User: The target is an LLM class flavin-dependent oxidoreductase from Paenibacillus.

Target sequence: MQSKLPIWIGVGGTPESAARAGRLGLNMALGILSGDPRRVKPLVDIYRAAGKAAGHDPSKLRVSVTGHAYIAQTSIQALDEFYPHYMNYFSYFMKERGQRFWMSRSDLDIMTAPDIVLAIGSPQQLVEKILFQHELFGHSRFMNQFDIGGQPLSKVAKAIELLALEVAPVVRREIRKKQNTV

Starting minibinder: MKSLSERIFEEFKRFLKALGAKYSKENQIFLLKEGGVAVRAERRKTKDGVILRIFAAFNFDDDPSELRQ

This is the structural model for those sequences.
């Protein structure tokens, strides 16, 4: 059994917090809830530069990408099942002080496009998103919340099953292939 | 004294156990050995009580056959 566990620090999306995580030689959990992941690439660069400047082994400076996820057998099913819970998540207690928030189902299609961070879709779409972000960040870990907005536990468990059987093995295989290709 | 969040946690545990997950009490995570996925259920206090937040994670460079918790 491993005698110690890796320590991860969540970054608040600021250059200062990324630099601090690097100086301390800690693993960094990069939190991205929505939008273009390229926007936060500079935080990864700052983290690694600060860690190197502080004398830490680059191979010990690991990054995790963290946000929201949901998986179903098909893209349409995943988005349809996720949408009402995502609306709940935003509408009443996270963002607005008594103001209504509304987003159409078609807005969700845009927010879950292949080059956008929100990790909702079929297993194949999740694989594609993870590999896209891996090219940007060189990170080593997926970690996401699956029960956003009160998603039923049976569906959360099914999504996690799909993650384990249909996503993780493929991601590992594809990354290993790239590292072995000339 | 079983709270609502404890009952929900026990129900979720049954779903994960049906998938073959093993629970590590020392680290408070469930491990799905196929796929090398770790699942953590966190209790979070809100104004109306305690809710669960469910996270799932995997490392890209792990060997599932030698997975450590």
């Amino acid at each position: 059994m491993q005698s110690k566990l890796p320590i991860w620090i969540g970054v608040g999306g600021t250059p200062e917090s990324a630099a601090r995580a690097g100086r301390l030689g800690l693993n960094m959990a990069l939190g991205i809830l929505s939008g273009d992941p390229r926007r936060v690439k500079p935080l990864v660069d700052i983290y690694r530069a600060a860690g190197k400047a502080a004398g830490h082994d680059p191979s010990k400076l690991r990054v995790s990408v963290t946000g929201h996820a949901y998986i179903a057998q098909t893209s349409i099913q995943a988005l349809d099942e996720f949408y009402p819970h995502y609306m709940n998540y935003f509408s009443y207690f996270m963002k607005e002080r008594g103001q209504r928030f509304w987003m159409s189902r078609s807005d969700l299609d845009i927010m879950t496009a292949p080059d956008i961070v929100l990790a909702i879709g079929s297993p194949q779409q999740l694989v594609e998103k993870i590999l896209f972000q891996h090219e940007l960040f060189g990170h080593s870990r997926f970690m996401n919340q699956f029960d956003i907005g009160g998603q039923p536990l049976s569906k959360v468990a099914k999504a996690i099953e799909l993650l384990a059987l249909e996503v993780a093995p493929v991601v590992r295989r594809e990354i290993r292939k790239k590292q072995n290709t000339v | 004294m079983k709270s609502l969040s404890e009952r929900i946690f026990e129900e979720f545990k049954r779903f994960l156990k049906a998938l073959g997950a093993k629970y590590s009490k020392e680290n408070q995570i469930f491990l799905l050995k196929e796929g090398g996925v770790a699942v953590r259920a966190e209790r979070r206090k809100t104004k109306d009580g305690v809710i669960l937040r469910i996270f799932a994670a995997f490392n890209f460079d792990d060997d599932p056959s030698e997975l450590r918790q």

Reply: All structures and binding effects here are inferred by computation, not observed.

User: If I swap the binder's Leu19 to Lys, Gly35 to Ser, Phe58 to Ile and Asn59 to Glu, does binding go down?

Reply: Yes, it is predicted to drop sharply. Phe58, on the binder's fourth strand, fills a hydrophobic pocket, and the smaller Ile no longer reaches the target's Ile130 or Val171. Binder positions 35 and 36 also lose backbone hydrogen bonds to target Arg172. Lys19's new salt bridge with target Glu161 evidently cannot compensate.

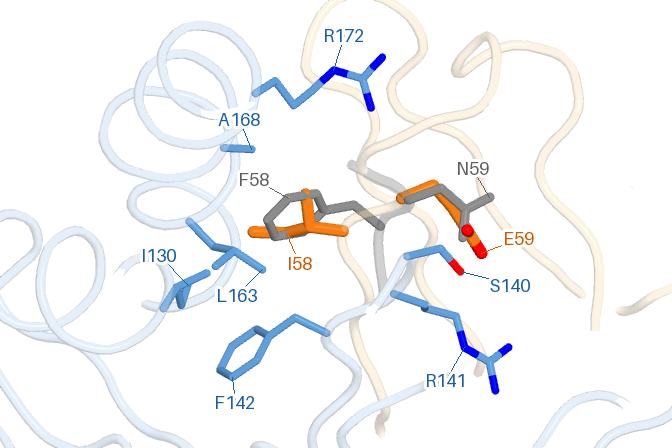
Phe58 to Ile and Asn59 to Glu near target Ile130, Arg141 and Arg172, with old side chains gray, new ones orange and target residues blue. Each close-up shows one of several predicted models, with close polar atoms joined by dashes; the description keeps to bonds found in a majority of the models.

User: Should I expect Phe12 to Ile, Lys47 to Gly, Arg53 to Ser and Phe58 to Leu to leave binding intact, or change it?

Reply: Change it, much for the worse, the predictions say. Leu58 keeps its backbone bond to target Phe142 but, of the pocket residues, holds only Ala168. On the binder's first helix, Ile12 loses Phe12's contacts with target Val156 and Ala157. Lost hydrophobic contact probably outweighs Ser53's new hydrogen bond to target Gln145.

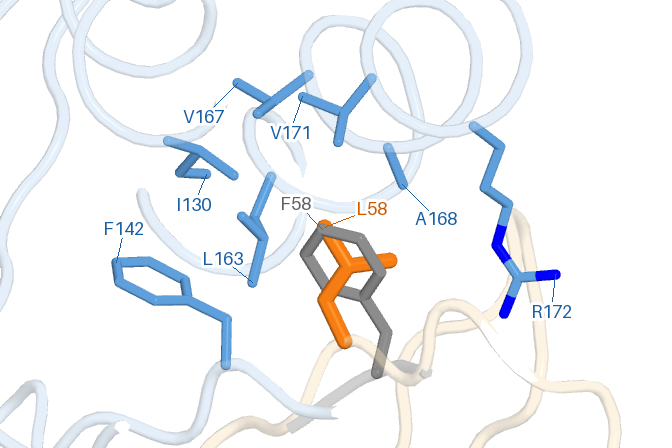
Phe58 to Leu among target Ile130, Phe142, Leu163, Ala168 and Val171.

User: Would a variant with Phe12 to Ile, Leu32 to Ala and Phe55 to Met bind less well than the baseline, still the starting design?

Reply: Yes, less well in the model. Met55 extends its reach from target Gln145 to Met143 and Asn144, but Ile12 again holds only target Leu153, and the binder's Phe15 loses its contacts. The helix seems to shift, perhaps because smaller residues at 12 and 32 support it poorly.

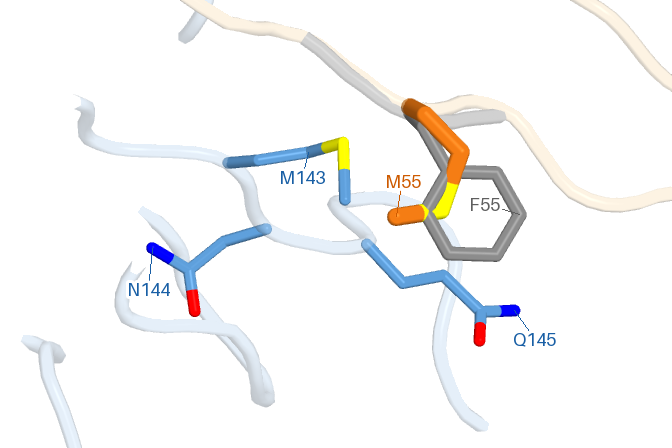
Phe55 to Met beside target Met143, Asn144 and Gln145.

User: Would Phe15 to Asn, Lys33 to Gly and Arg40 to Lys make the binder better?

Reply: Probably not; predicted binding looks unchanged. Asn15 keeps target Ser154 while giving up Leu153 and Ala157, which the binder's Glu11 and Leu16 pick up. That may make the ring dispensable. The other swaps make little or no contact.

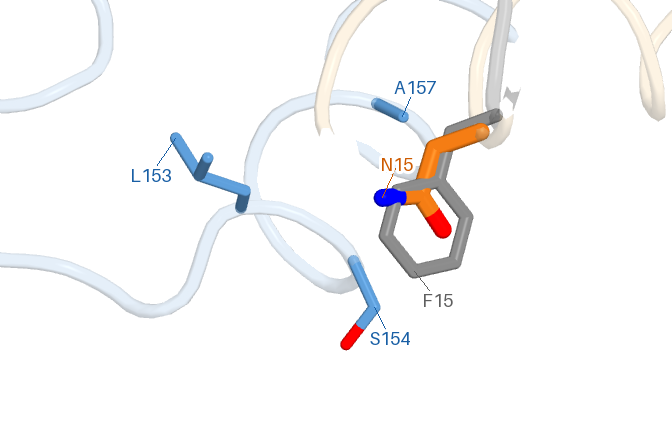
Phe15 to Asn near target Leu153, Ser154 and Ala157.

User: If I introduce Gly35 to Thr, Val39 to Phe and Asp62 to Ser, does binding go down?

Reply: Yes, the model shows a steep drop. Ser62, in the binder's tail, loses a backbone bond to target Arg172. Phe39 meets target Ile160 just as Val did, and Thr35 adds target Ala164, but the binder's Val37 leaves target Leu163. The added bulk may crowd this surface.

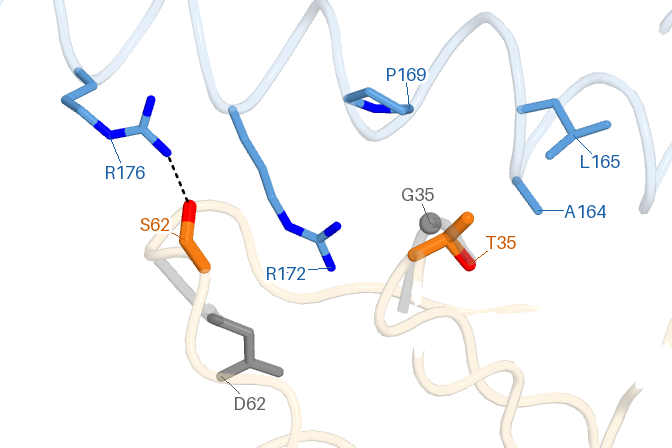
Gly35 to Thr and Asp62 to Ser near target Ala164, Arg172 and Arg176.

User: Should Val39 to Ala, Phe58 to Met and Arg68 to Asp leave binding intact, or change it?

Reply: Leave it intact, by prediction. Ala39 still touches target Ile160, and position 68 stays off the interface. Met58 loses target Ile130 and Leu163 but retains Phe142, Ala168 and Val171. Its long, flexible chain may fill the pocket better than Ile or Leu.

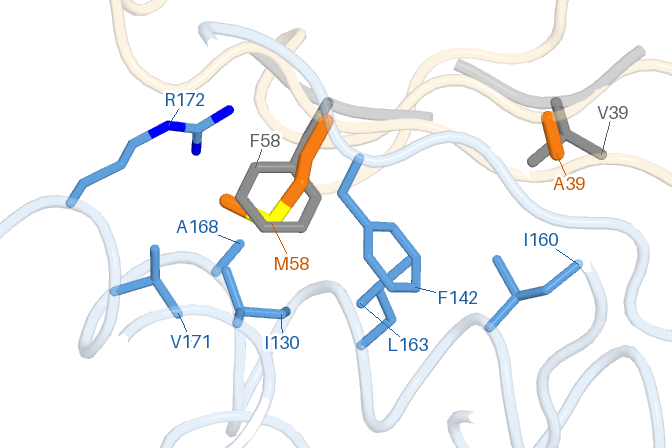
Phe58 to Met and Val39 to Ala near target Phe142, Ile160 and Val171.

User: Would Glu34 to Asp, Val39 to Asn, Ile54 to His and Arg68 to Lys weaken binding relative to the baseline?

Reply: Yes, greatly, in the prediction. On the fourth strand, His54 gains a hydrogen bond to target Asp147 but abandons Val156. Asn39 only grazes target Ile160, and the shorter Asp34 misses target Leu165. Polar side chains likely suit these greasy spots poorly.

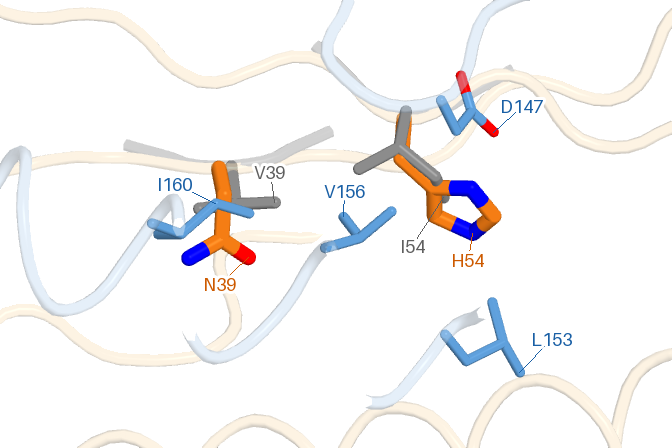
Ile54 to His and Val39 to Asn near target Asp147, Val156 and Ile160.

User: Would Gly36 to Glu, Val37 to Asp, Phe55 to Asn and Ala57 to Tyr improve the binder?

Reply: Probably not; it looks far worse in the model. On the third strand, Asp37 trades hydrophobic contact with target Leu163 and Ala164 for a salt bridge to Arg172, whose backbone bonds from binder positions 35 and 36 disappear. That trade may cost more than Asn55 and Tyr57 gain along the target's strand.

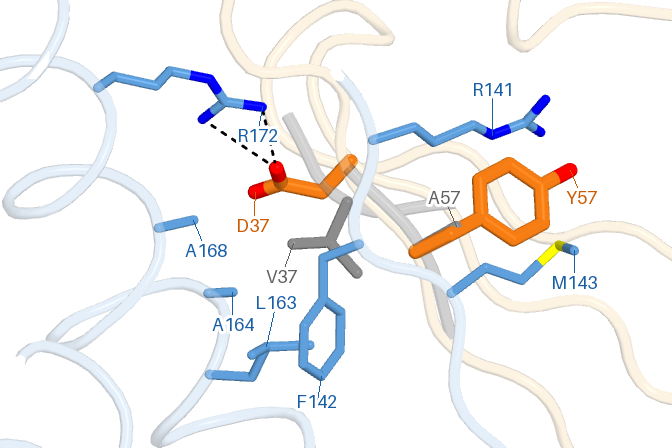
Val37 to Asp and Ala57 to Tyr near target Arg141, Leu163 and Arg172.

User: With Ile8 to Val, Phe12 to Met, Phe15 to Asn and Leu19 to Ile, does binding go down?

Reply: No, it is predicted to go up, making this the new baseline. All four lie on the first helix. Ile19 reaches target Ala157 and Ile160 as well as Leu's partner, Glu161. Met12 keeps target Leu153 and Ala157, Asn15 keeps Ser154, and Val8 eases away from Leu153. Slimmer side chains may seat the helix better, though no swap can be credited individually.

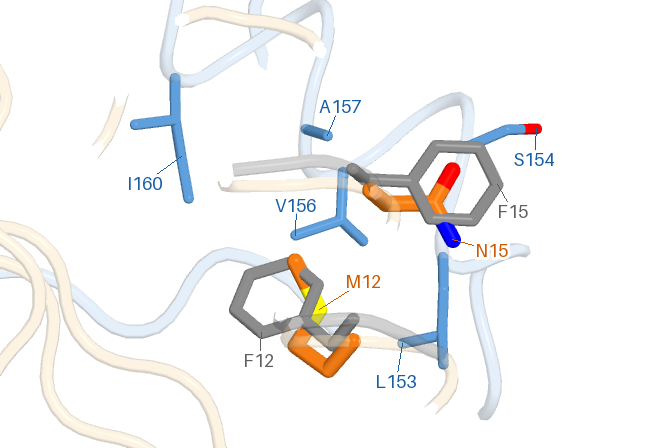
Phe12 to Met and Phe15 to Asn against target Leu153, Ser154 and Ala157.

User: Should I expect Gly36 to Phe, Leu52 to His, Asn59 to Asp and Phe60 to Leu to leave binding intact, or change it?

Reply: Change it, for the worse, as modelled. His52 loses target Leu153, but Asp59 gains salt bridges to target Arg62 and Arg141, and Phe36 leans on target Arg172. Leu60 keeps Phe's partners, including target His134 and Ile175, perhaps less snugly. The contacts don't clearly explain the decline.

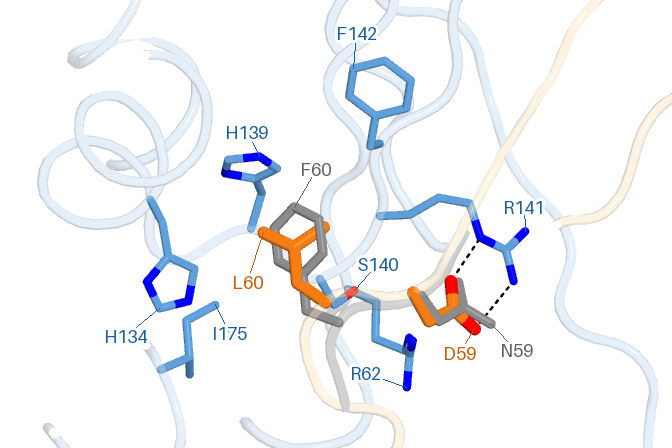
Phe60 to Leu and Asn59 to Asp near target Arg62, His134, Arg141 and Ile175.

User: Would a variant with Leu16 to Phe, Ala56 to Gln and Phe58 to Tyr bind less well than the baseline?

Reply: Yes, far less well, by prediction. Tyr58 loses target Ile130, Leu163 and Val171, possibly because its hydroxyl is unwelcome in the pocket. Gln56 reaches target Leu163 and the Phe142 backbone, and may compete for that space. Phe16 meets target Ala157 and Ile160 more fully, without rescuing the design.

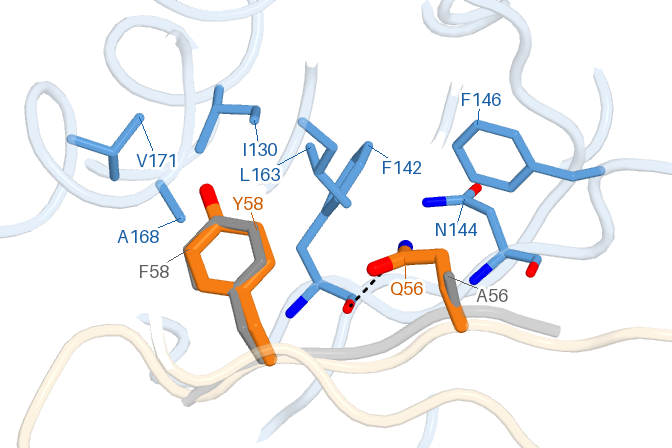
Phe58 to Tyr and Ala56 to Gln among target Ile130, Phe142, Phe146 and Leu163.

User: Would Ser5 to Ala, Asn15 to Phe, Ile19 to Lys and Ser65 to Lys make the binder better?

Reply: Probably not; predicted binding looks much worse. Binder positions 5 and 65 make no steady contact either way, while 15 loses target Ser154 and 19 loses Ala157, Ile160 and Glu161. Phe15 was in the starting design, so I suspect the charged Lys19, also present in the first round's setback.

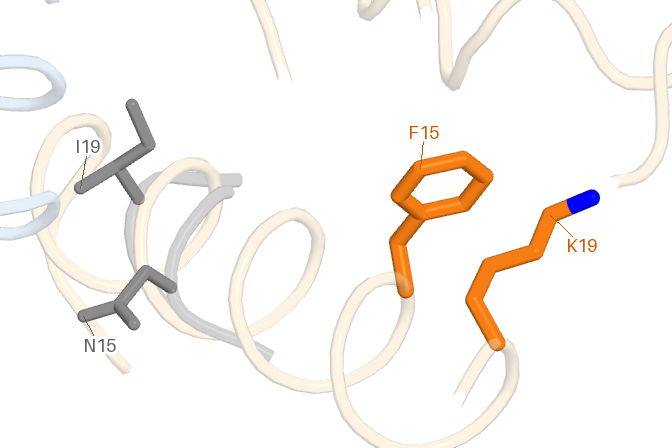
Ile19 to Lys and Asn15 to Phe, with the old binder laid onto the new pose and no target residue near enough to draw.

User: If I introduce Ser3 to Thr, Gly36 to Lys, Leu52 to Val and Pro64 to Lys, does binding go down?

Reply: No, it is expected to hold steady, and the baseline stays. Lys36 keeps the backbone bond to target Arg172 and lies against it, while Lys64 loses Pro's contact there. Val52 gives up target Leu153, and binder Asp62 gains a salt bridge to target Arg176. These changes may cancel.

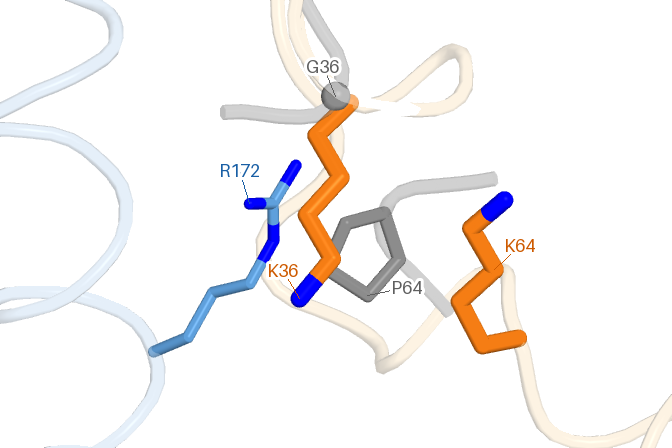
Gly36 to Lys and Pro64 to Lys beside target Arg172.

User: Should Ala41 to Leu, Leu52 to Val and Arg53 to Lys leave binding intact, or change it?

Reply: Change it, for the better, in the prediction, so this becomes the baseline. Lys53 rests against target Gln145 as Arg did, Val52 again lets go of target Leu153, and binder Met12 gains target Val156. Leu41 makes no steady target contact and might improve the binder's own packing, but the contacts leave the cause uncertain.

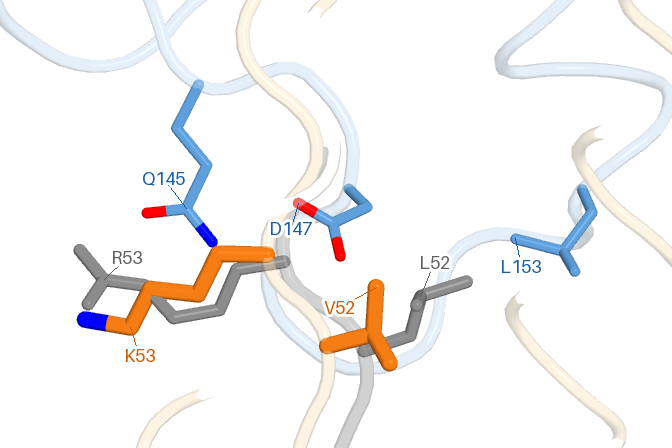
Arg53 to Lys and Leu52 to Val near target Gln145, Asp147 and Leu153.

User: Would Val8 to Leu, Lys47 to Met, Ile54 to Ser and Phe58 to Met weaken binding relative to that baseline?

Reply: Yes, the model has it binding less well. Ser54, like His earlier, trades target Val156 for a hydrogen bond to Asp147. Met58 again loses target Ile130 and Leu163, but it was tolerated before, so Ser54 is the likelier cause. The other swaps hardly affect contacts.

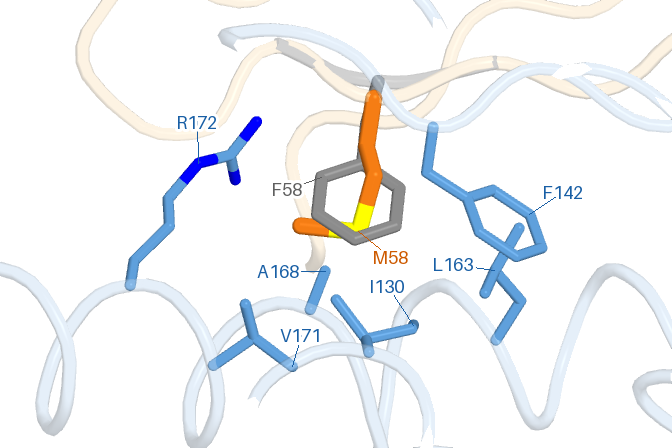
Phe58 to Met among target Ile130, Phe142, Leu163 and Val171.

User: Which design is best overall, and what does this target want?

Reply: The best predicted binder carries Ile8 to Val, Phe12 to Met, Phe15 to Asn and Leu19 to Ile, plus Ala41 to Leu, Leu52 to Val and Arg53 to Lys.

Final sequence: MKSLSERVFEEMKRNLKAIGAKYSKENQIFLLKEGGVAVRLERRKTKDGVIVKIFAAFNFDDDPSELRQ

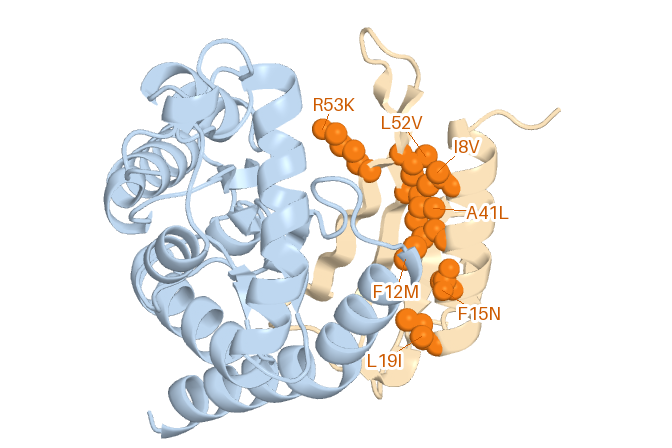
The final complex, target pale blue and binder pale orange, with side chains that differ from the start as orange spheres.

The predictions favor a binder whose positions 54, 56, 58 and 60 pair backbone to backbone with target Phe146, Asn144, Phe142 and Ser140. Their side chains should be nonpolar: Ile54 against target Val156, a small Ala56, and Phe58 and Phe60 around target Ile130 and Val171. Met can be tolerated at 58.

They also favor compact hydrophobic residues at binder 37 and 39, and backbone bonds from 35 and 36 to target Arg172. On the binder's helix, Met12, Asn15 and Ile19 together suit the target surface from Leu153 to Glu161.

Avoid Ile, Leu or Tyr at binder 58, Ile at 12, and polar or charged residues at 19, 37, 39 and 54, bearing in mind that each came with other swaps. New salt bridges and hydrogen bonds repeatedly fail to offset lost hydrophobic contact in these models.